User: How can a nanobody grip a site made largely of loop, where exposed backbone and charged side chains lie among a few greasy ones? The target is a DksA/TraR C4-type zinc finger domain-containing protein from Nocardioides.

Target sequence: MRVSHQLDQQSPDHSTDHFADLLAEAEQTRRNQLAGLPPDTSLVSAAHRASVTRILNSILAAQARLNAGTYGLCDDCKHEIDNRSLRARPWTTLCDPCIRR

Starting nanobody: QVQLVESGGGLVQAGGSLRLSCAASGRTDSIYIMGWFRQAPGKEREFVAVVLVRSGSTDYAHSVKGRFTISRDNAKNTVYLQMNSLKPEDTAVYYCAVGEKRGGVNTWRYWGQGTQVTVSS

Predicted complex (target, then binder):
Amino acid sequence: MRVSHQLDQQSPDHSTDHFADLLAEAEQTRRNQLAGLPPDTSLVSAAHRASVTRILNSILAAQARLNAGTYGLCDDCKHEIDNRSLRARPWTTLCDPCIRR
Amino acid sequence: QVQLVESGGGLVQAGGSLRLSCAASGRTDSIYIMGWFRQAPGKEREFVAVVLVRSGSTDYAHSVKGRFTISRDNAKNTVYLQMNSLKPEDTAVYYCAVGEKRGGVNTWRYWGQGTQVTVSS
């Protein structure tokens, strides 16, 4: 029986990295969007490209937080970010109370 | 499973200093992040300071930056909070916390019972 992922797990976590998978999927989606956009020849296409780029940068930052061991904690108050918020926007770095400030 | 015991609290006059200790025991080889939180009567528990075990990086609540220093002794699995220039608004029960990573998400899984710090004016 060969399951390549299970042999490399050294964390006390379960072998499933659900948020790592969500972030990788989100990253690929945004890279596909950028690859499919026309050259910046209008204000609308430039704004759209900038928007997708901002989200991609947030996704990359969230992946770095996963690697550092801080993913899931609010950047301001250090309390846990609600799991529903993380599932909806895996790249979020602030809890709802801190977002509203 | 990790057990946490805080010590070092007490009564001190404004402007004084205290050093809190938090000894971790049990399965400490999986600790990623350690921190201090505090709770004053009638208020929500609030973040004070954190340290990342792997990198040693630290962060502080704005209200304590420059006055408090978090540090740790890996050999003893102990984290410290040096509190200088104490103010009456620092009066609270101080809690040590340890994060556990599950499914890639860090949560504050283990908490000490708390140590009282009272700063008199």

Expert: It has to cover the greasy groups while giving buried polar atoms new partners. All structures and binding effects here are computed, not measured. Numbering is sequential along each chain, not by an antibody scheme, and every replacement is in the binder.

User: Does L52I/V105E make the association less stable?

Expert: Yes, it is predicted to be far less stable. No reliable pose remains. Binder Leu52 in CDR2 originally rests on target Thr70, and Val105 in CDR3 on target Phe19, Tyr71 and Leu86. A carboxylate may suit that greasy patch poorly, but neither replacement is tested alone.

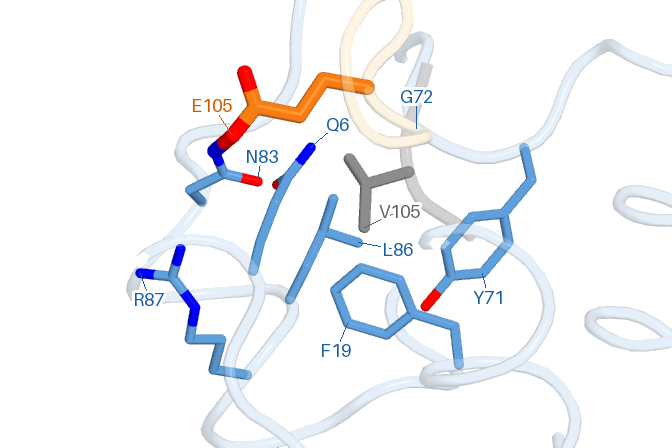
V105E near target Phe19, Tyr71 and Leu86, with the old side chain gray, the new one orange and target residues blue. Each close-up shows one of several predicted models, with close polar atoms joined by dashes; the text counts only contacts that most of the models share.

User: Does binding rise after L52I/G103L?

Expert: No, predicted binding falls sharply. Binder Ile52 still meets target Thr70, and Leu103, like the glycine before it, only grazes the target. The contacts don't explain the drop.

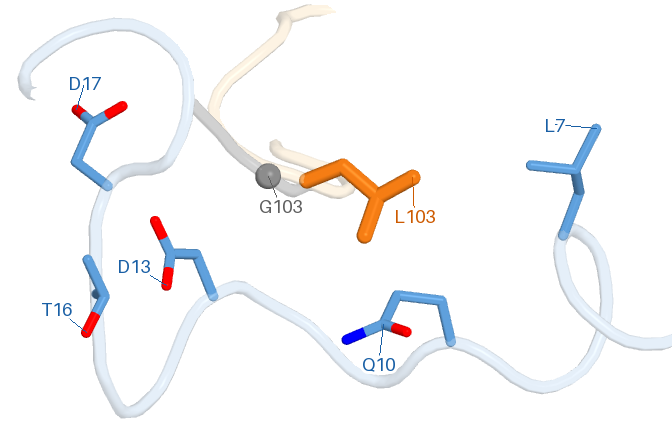
G103L with target Asp13, Thr16 and Asp17.

User: Does Y32Q/K101A improve complementarity?

Expert: Yes, modelled binding improves, making this the running best. In CDR1, Gln32 settles against target Gly69, where tyrosine had no lasting contact. Ala101 gives up lysine's hydrogen bond to the target Leu66 backbone, while binder Ile33 and Val50 gain packing on target Leu73 and Lys78. The pair may let the binder sit closer.

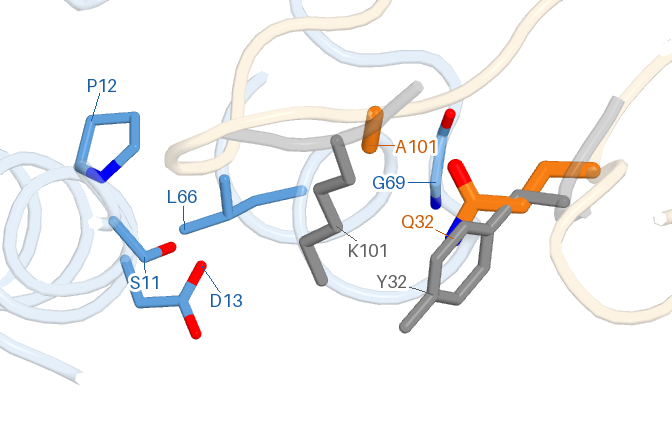
Y32Q/K101A with target Leu66 and Gly69.

User: Would G103M/W108F disrupt binding?

Expert: Yes, the predicted disruption is severe. The model finds no dependable pose. In the running best, binder Gly103 bonds backbone to backbone with target Thr16, and Trp108 covers target Leu73 and hydrogen-bonds to the target Lys78 backbone. Phenylalanine lacks the ring NH for that bond, though methionine could also crowd CDR3.

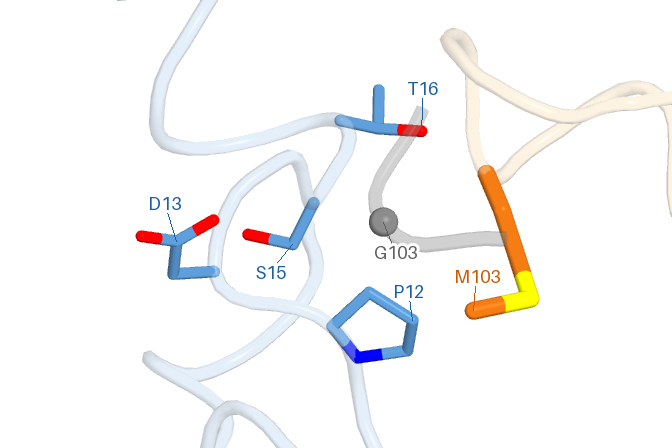
G103M with target Ser15 and Thr16.

User: How would A101R/V105R change the interaction?

Expert: It is expected to strengthen it, and becomes the running best. Binder Arg105 keeps valine's greasy contacts, adds packing on target Gly72, and hydrogen-bonds to target Asn83 and the Gly72 and Ile81 backbones. Its hydrocarbon stem and polar tip seem to suit this mixed surface. Binder Arg101, unlike alanine, reaches target Asp13, Asp17 and Leu66, forming a salt bridge with Asp17, so either arginine may contribute.

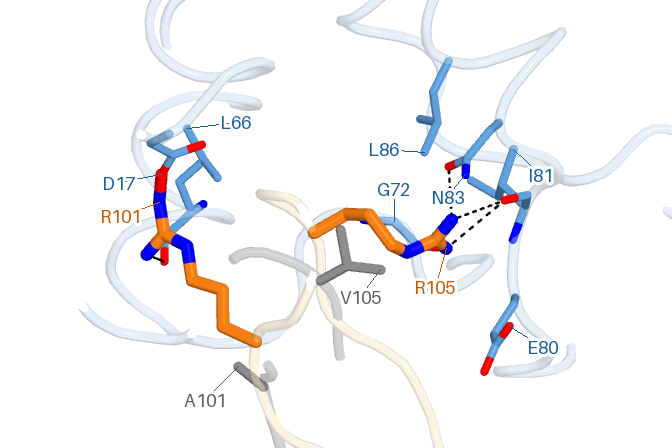
A101R/V105R with target Asp17, Leu66, Gly72, Ile81 and Asn83.

User: Does G103L/R105P make the association less stable?

Expert: Yes, computed stability drops steeply. No convincing pose emerges. Proline cannot supply binder Arg105's side-chain hydrogen bonds, and both replacements restrict CDR3, although Gly103 itself only brushes target Phe19.

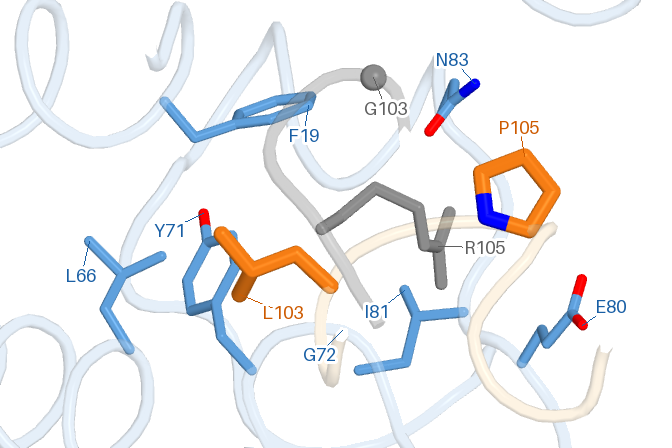
G103L/R105P laid onto the earlier design's pose, near target Phe19, Tyr71 and Asn83.

User: Does binding rise after Q32R/D59R?

Expert: No, it falls a long way in the prediction. The pose becomes uncertain. Binder Asp59 forms a salt bridge with target Lys78, so arginine there may be repelled. Arginine at binder position 32 might also fit poorly against target Gly69.

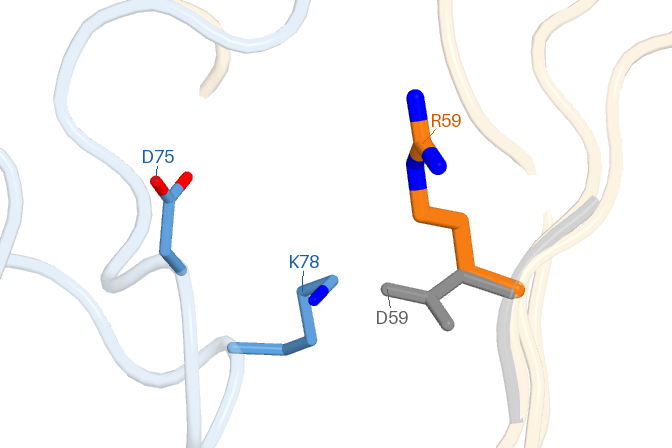
D59R laid onto the earlier design's pose, near target Asp75 and Lys78.

User: Does I33F/D59N improve complementarity?

Expert: No, predicted binding is much worse. Binder Phe33 still contacts target Leu73, but neutral Asn59 loses the salt bridge to target Lys78. Binder Gln32, Val50 and Asn106 also lose packing, suggesting that the larger ring may prop the surfaces apart.

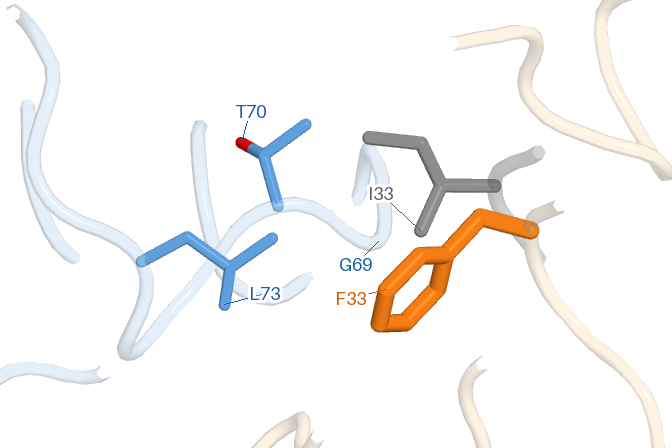
I33F with target Gly69, Thr70 and Leu73.

User: Would R102I/R105Y disrupt binding?

Expert: Yes, modelled binding suffers badly. No trustworthy pose is found. Binder Arg102 only skims target Pro12, so losing Arg105's hydrogen-bond network is the likelier cause, though it isn't isolated.

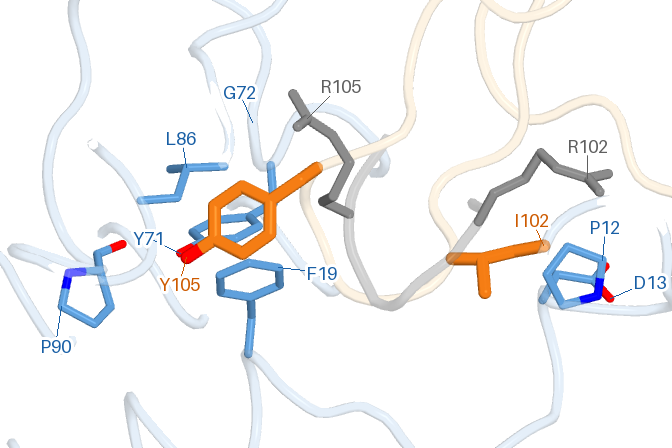
R102I/R105Y laid onto the earlier design's pose, near target Pro12, Phe19 and Tyr71.

User: How would R54G/R105V change the interaction?

Expert: It is predicted to weaken it greatly. The model cannot place the binder with confidence. Glycine removes binder Arg54's hydrogen bond to the target Asn67 backbone, and valine removes Arg105's polar tip. Earlier designs dock with Val105, so the loss of Arg54 may matter too.

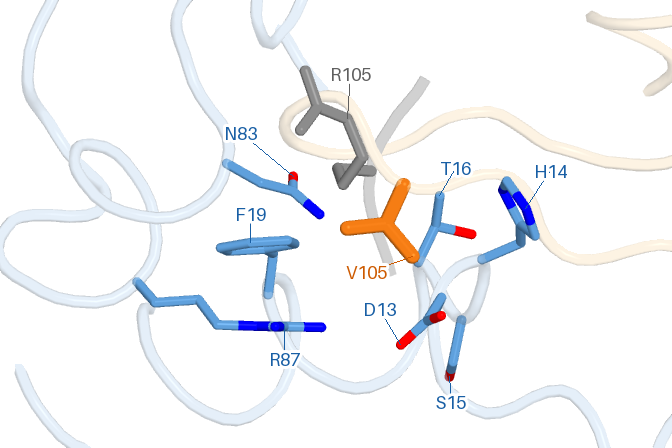
R105V with target Thr16, Phe19 and Asn83.

User: Does L52P/N106V make the association less stable?

Expert: No, predicted stability increases, and this becomes the running best. Binder Pro52 keeps leucine's contact with target Thr70. Binder Val106 sheds asparagine's side-chain hydrogen bonds but retains packing on target Gly69, Thr70 and Leu73, plus the backbone pairing with Tyr71. Binder Arg101 loses its salt bridge. The gain may come from stiffer loops or greasier packing, as no new contact accounts for it.

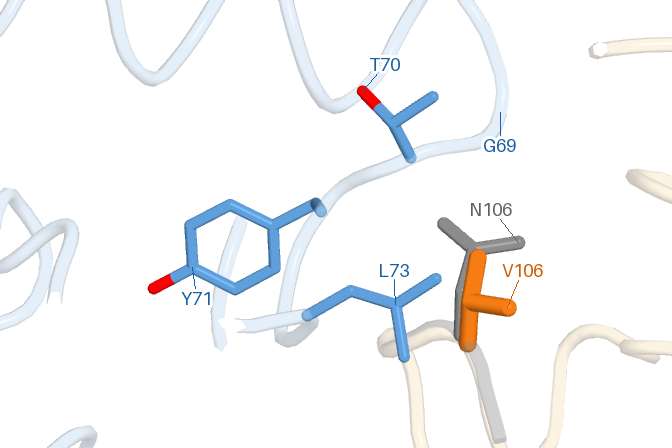
N106V with target Gly69, Thr70, Tyr71 and Leu73.

User: Does binding rise after R105T/V106S?

Expert: No, computed binding falls. Binder Thr105 still touches target Phe19, Tyr71 and Gly72, but misses Leu86 and makes none of arginine's hydrogen bonds. Binder Ser106 trades packing on target Gly69 for a hydrogen bond to its backbone, apparently too little compensation.

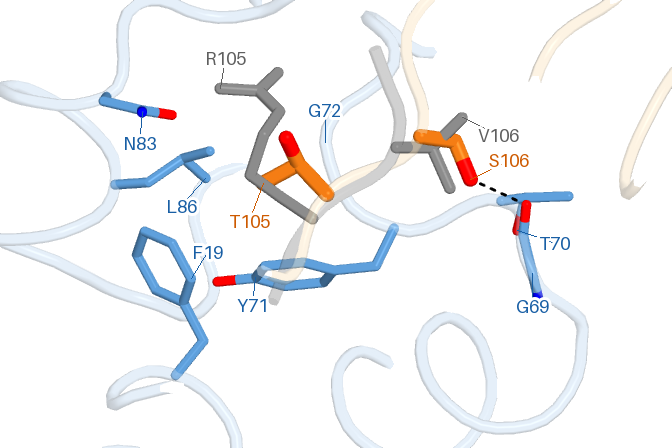
R105T/V106S with target Phe19, Gly69, Tyr71 and Leu86.

User: Does D59A/R101K improve complementarity?

Expert: No, predicted binding is about unchanged, so the running best stays. Binder Ala59 loses the salt bridge to target Lys78, and Lys101 makes no lasting contact where arginine only grazed target Leu66. The bridge looks dispensable here, which adds suspicion to Phe33 in the earlier I33F/D59N round.

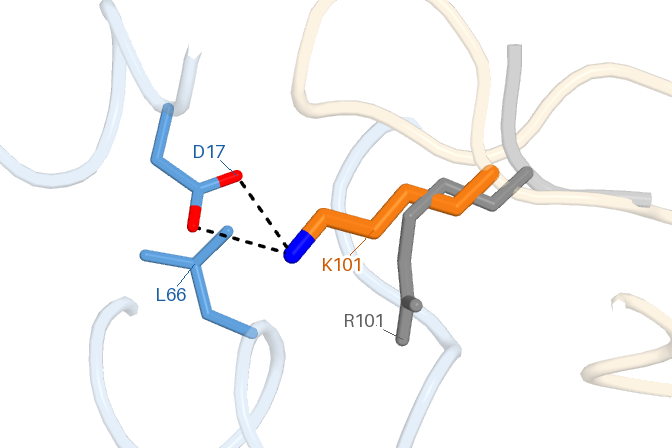
R101K with target Asp17 and Leu66.

User: Would I33T/T107R disrupt binding?

Expert: No, modelled binding looks undisturbed, and the pair isn't carried forward. Binder Thr33 loosens isoleucine's hold on target Leu73, while Arg107 adds a salt bridge to threonine's packing on target Glu80. These effects may cancel, or both may be small.

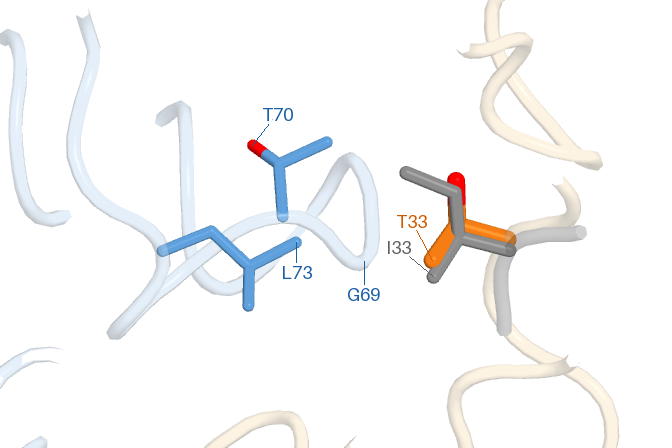
I33T with target Gly69, Thr70 and Leu73.

User: How would G104I/R105Y change the interaction?

Expert: It would weaken it considerably, by prediction. Binder Ile104 presses on target Thr16, Phe19 and Tyr71, which glycine only brushed. Binder Tyr105 lies against target Tyr71, Asn83 and Leu86 without arginine's hydrogen bonds, and framework Phe37 loses target Lys78. Added bulk seems a poor substitute for that polar network.

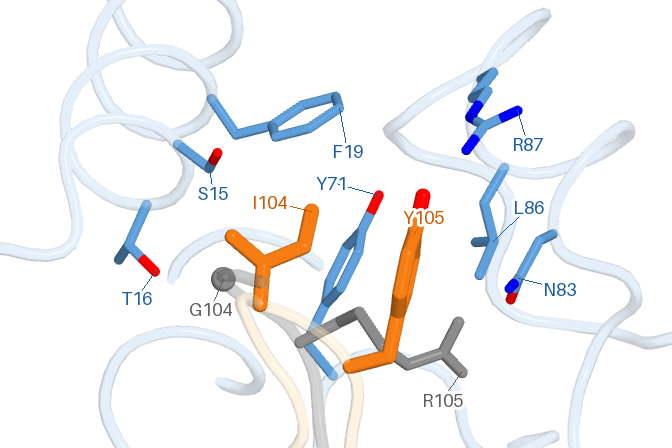
G104I/R105Y with target Thr16, Phe19, Tyr71 and Leu86.

User: Does P52H/T107D make the association less stable?

Expert: Yes, it is expected to be less stable. Binder His52 keeps proline's contact with target Thr70, but Asp107 puts a negative charge beside target Glu80. Repulsion is a plausible cause, even though binder Trp108 gains packing there.

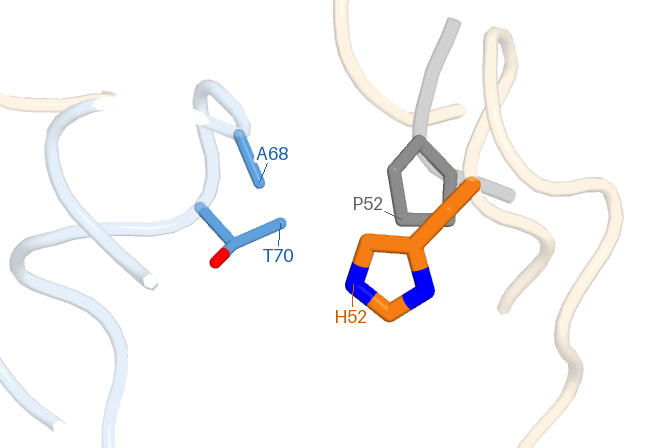
P52H with target Ala68 and Thr70.

User: Which design is best overall?

Expert: The one from the L52P/N106V round, predicted to bind far better than the start, with a confidently modelled interface. It carries Y32Q/L52P/K101R/V105R/N106V.

Final nanobody: QVQLVESGGGLVQAGGSLRLSCAASGRTDSIQIMGWFRQAPGKEREFVAVVPVRSGSTDYAHSVKGRFTISRDNAKNTVYLQMNSLKPEDTAVYYCAVGERRGGRVTWRYWGQGTQVTVSS

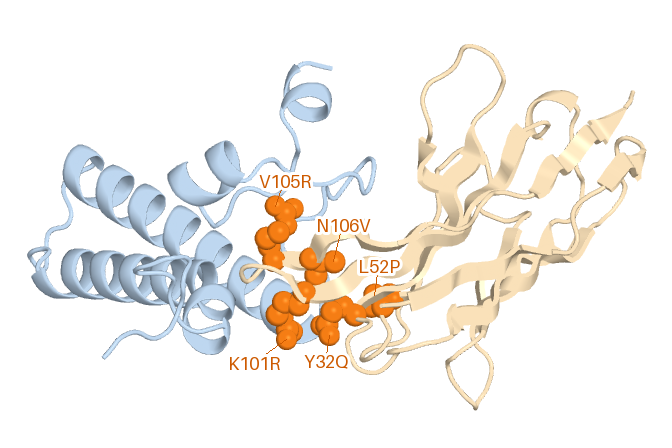
The whole final complex, with the target pale blue, the binder pale orange and side chains that differ from the start as orange spheres.

User: What does this target want from a binder?

Expert: The predictions favor a CDR3 that follows the target loop from Gly69 to Ile81. At binder position 105 they favor arginine, which covers target Phe19, Tyr71 and Leu86 while reaching polar partners. Beside it, compact Val106 and aromatic Trp108 pack on target Leu73 and hydrogen-bond to the loop's backbone.

Around that core, binder Gln32, Ile33 and Pro52 supply close packing, and Arg54 bonds to the target Asn67 backbone. Framework Phe37 and Phe47, with Val50 in CDR2, rest against target Lys78. Salt bridges from binder positions 59 and 101 appear optional.

The predictions argue against like charges facing target Lys78 or Glu80, a large ring at binder position 33, bulk in place of binder Gly103 or Gly104, and giving up Arg105. Every replacement comes paired with another, so each of these preferences is an inference.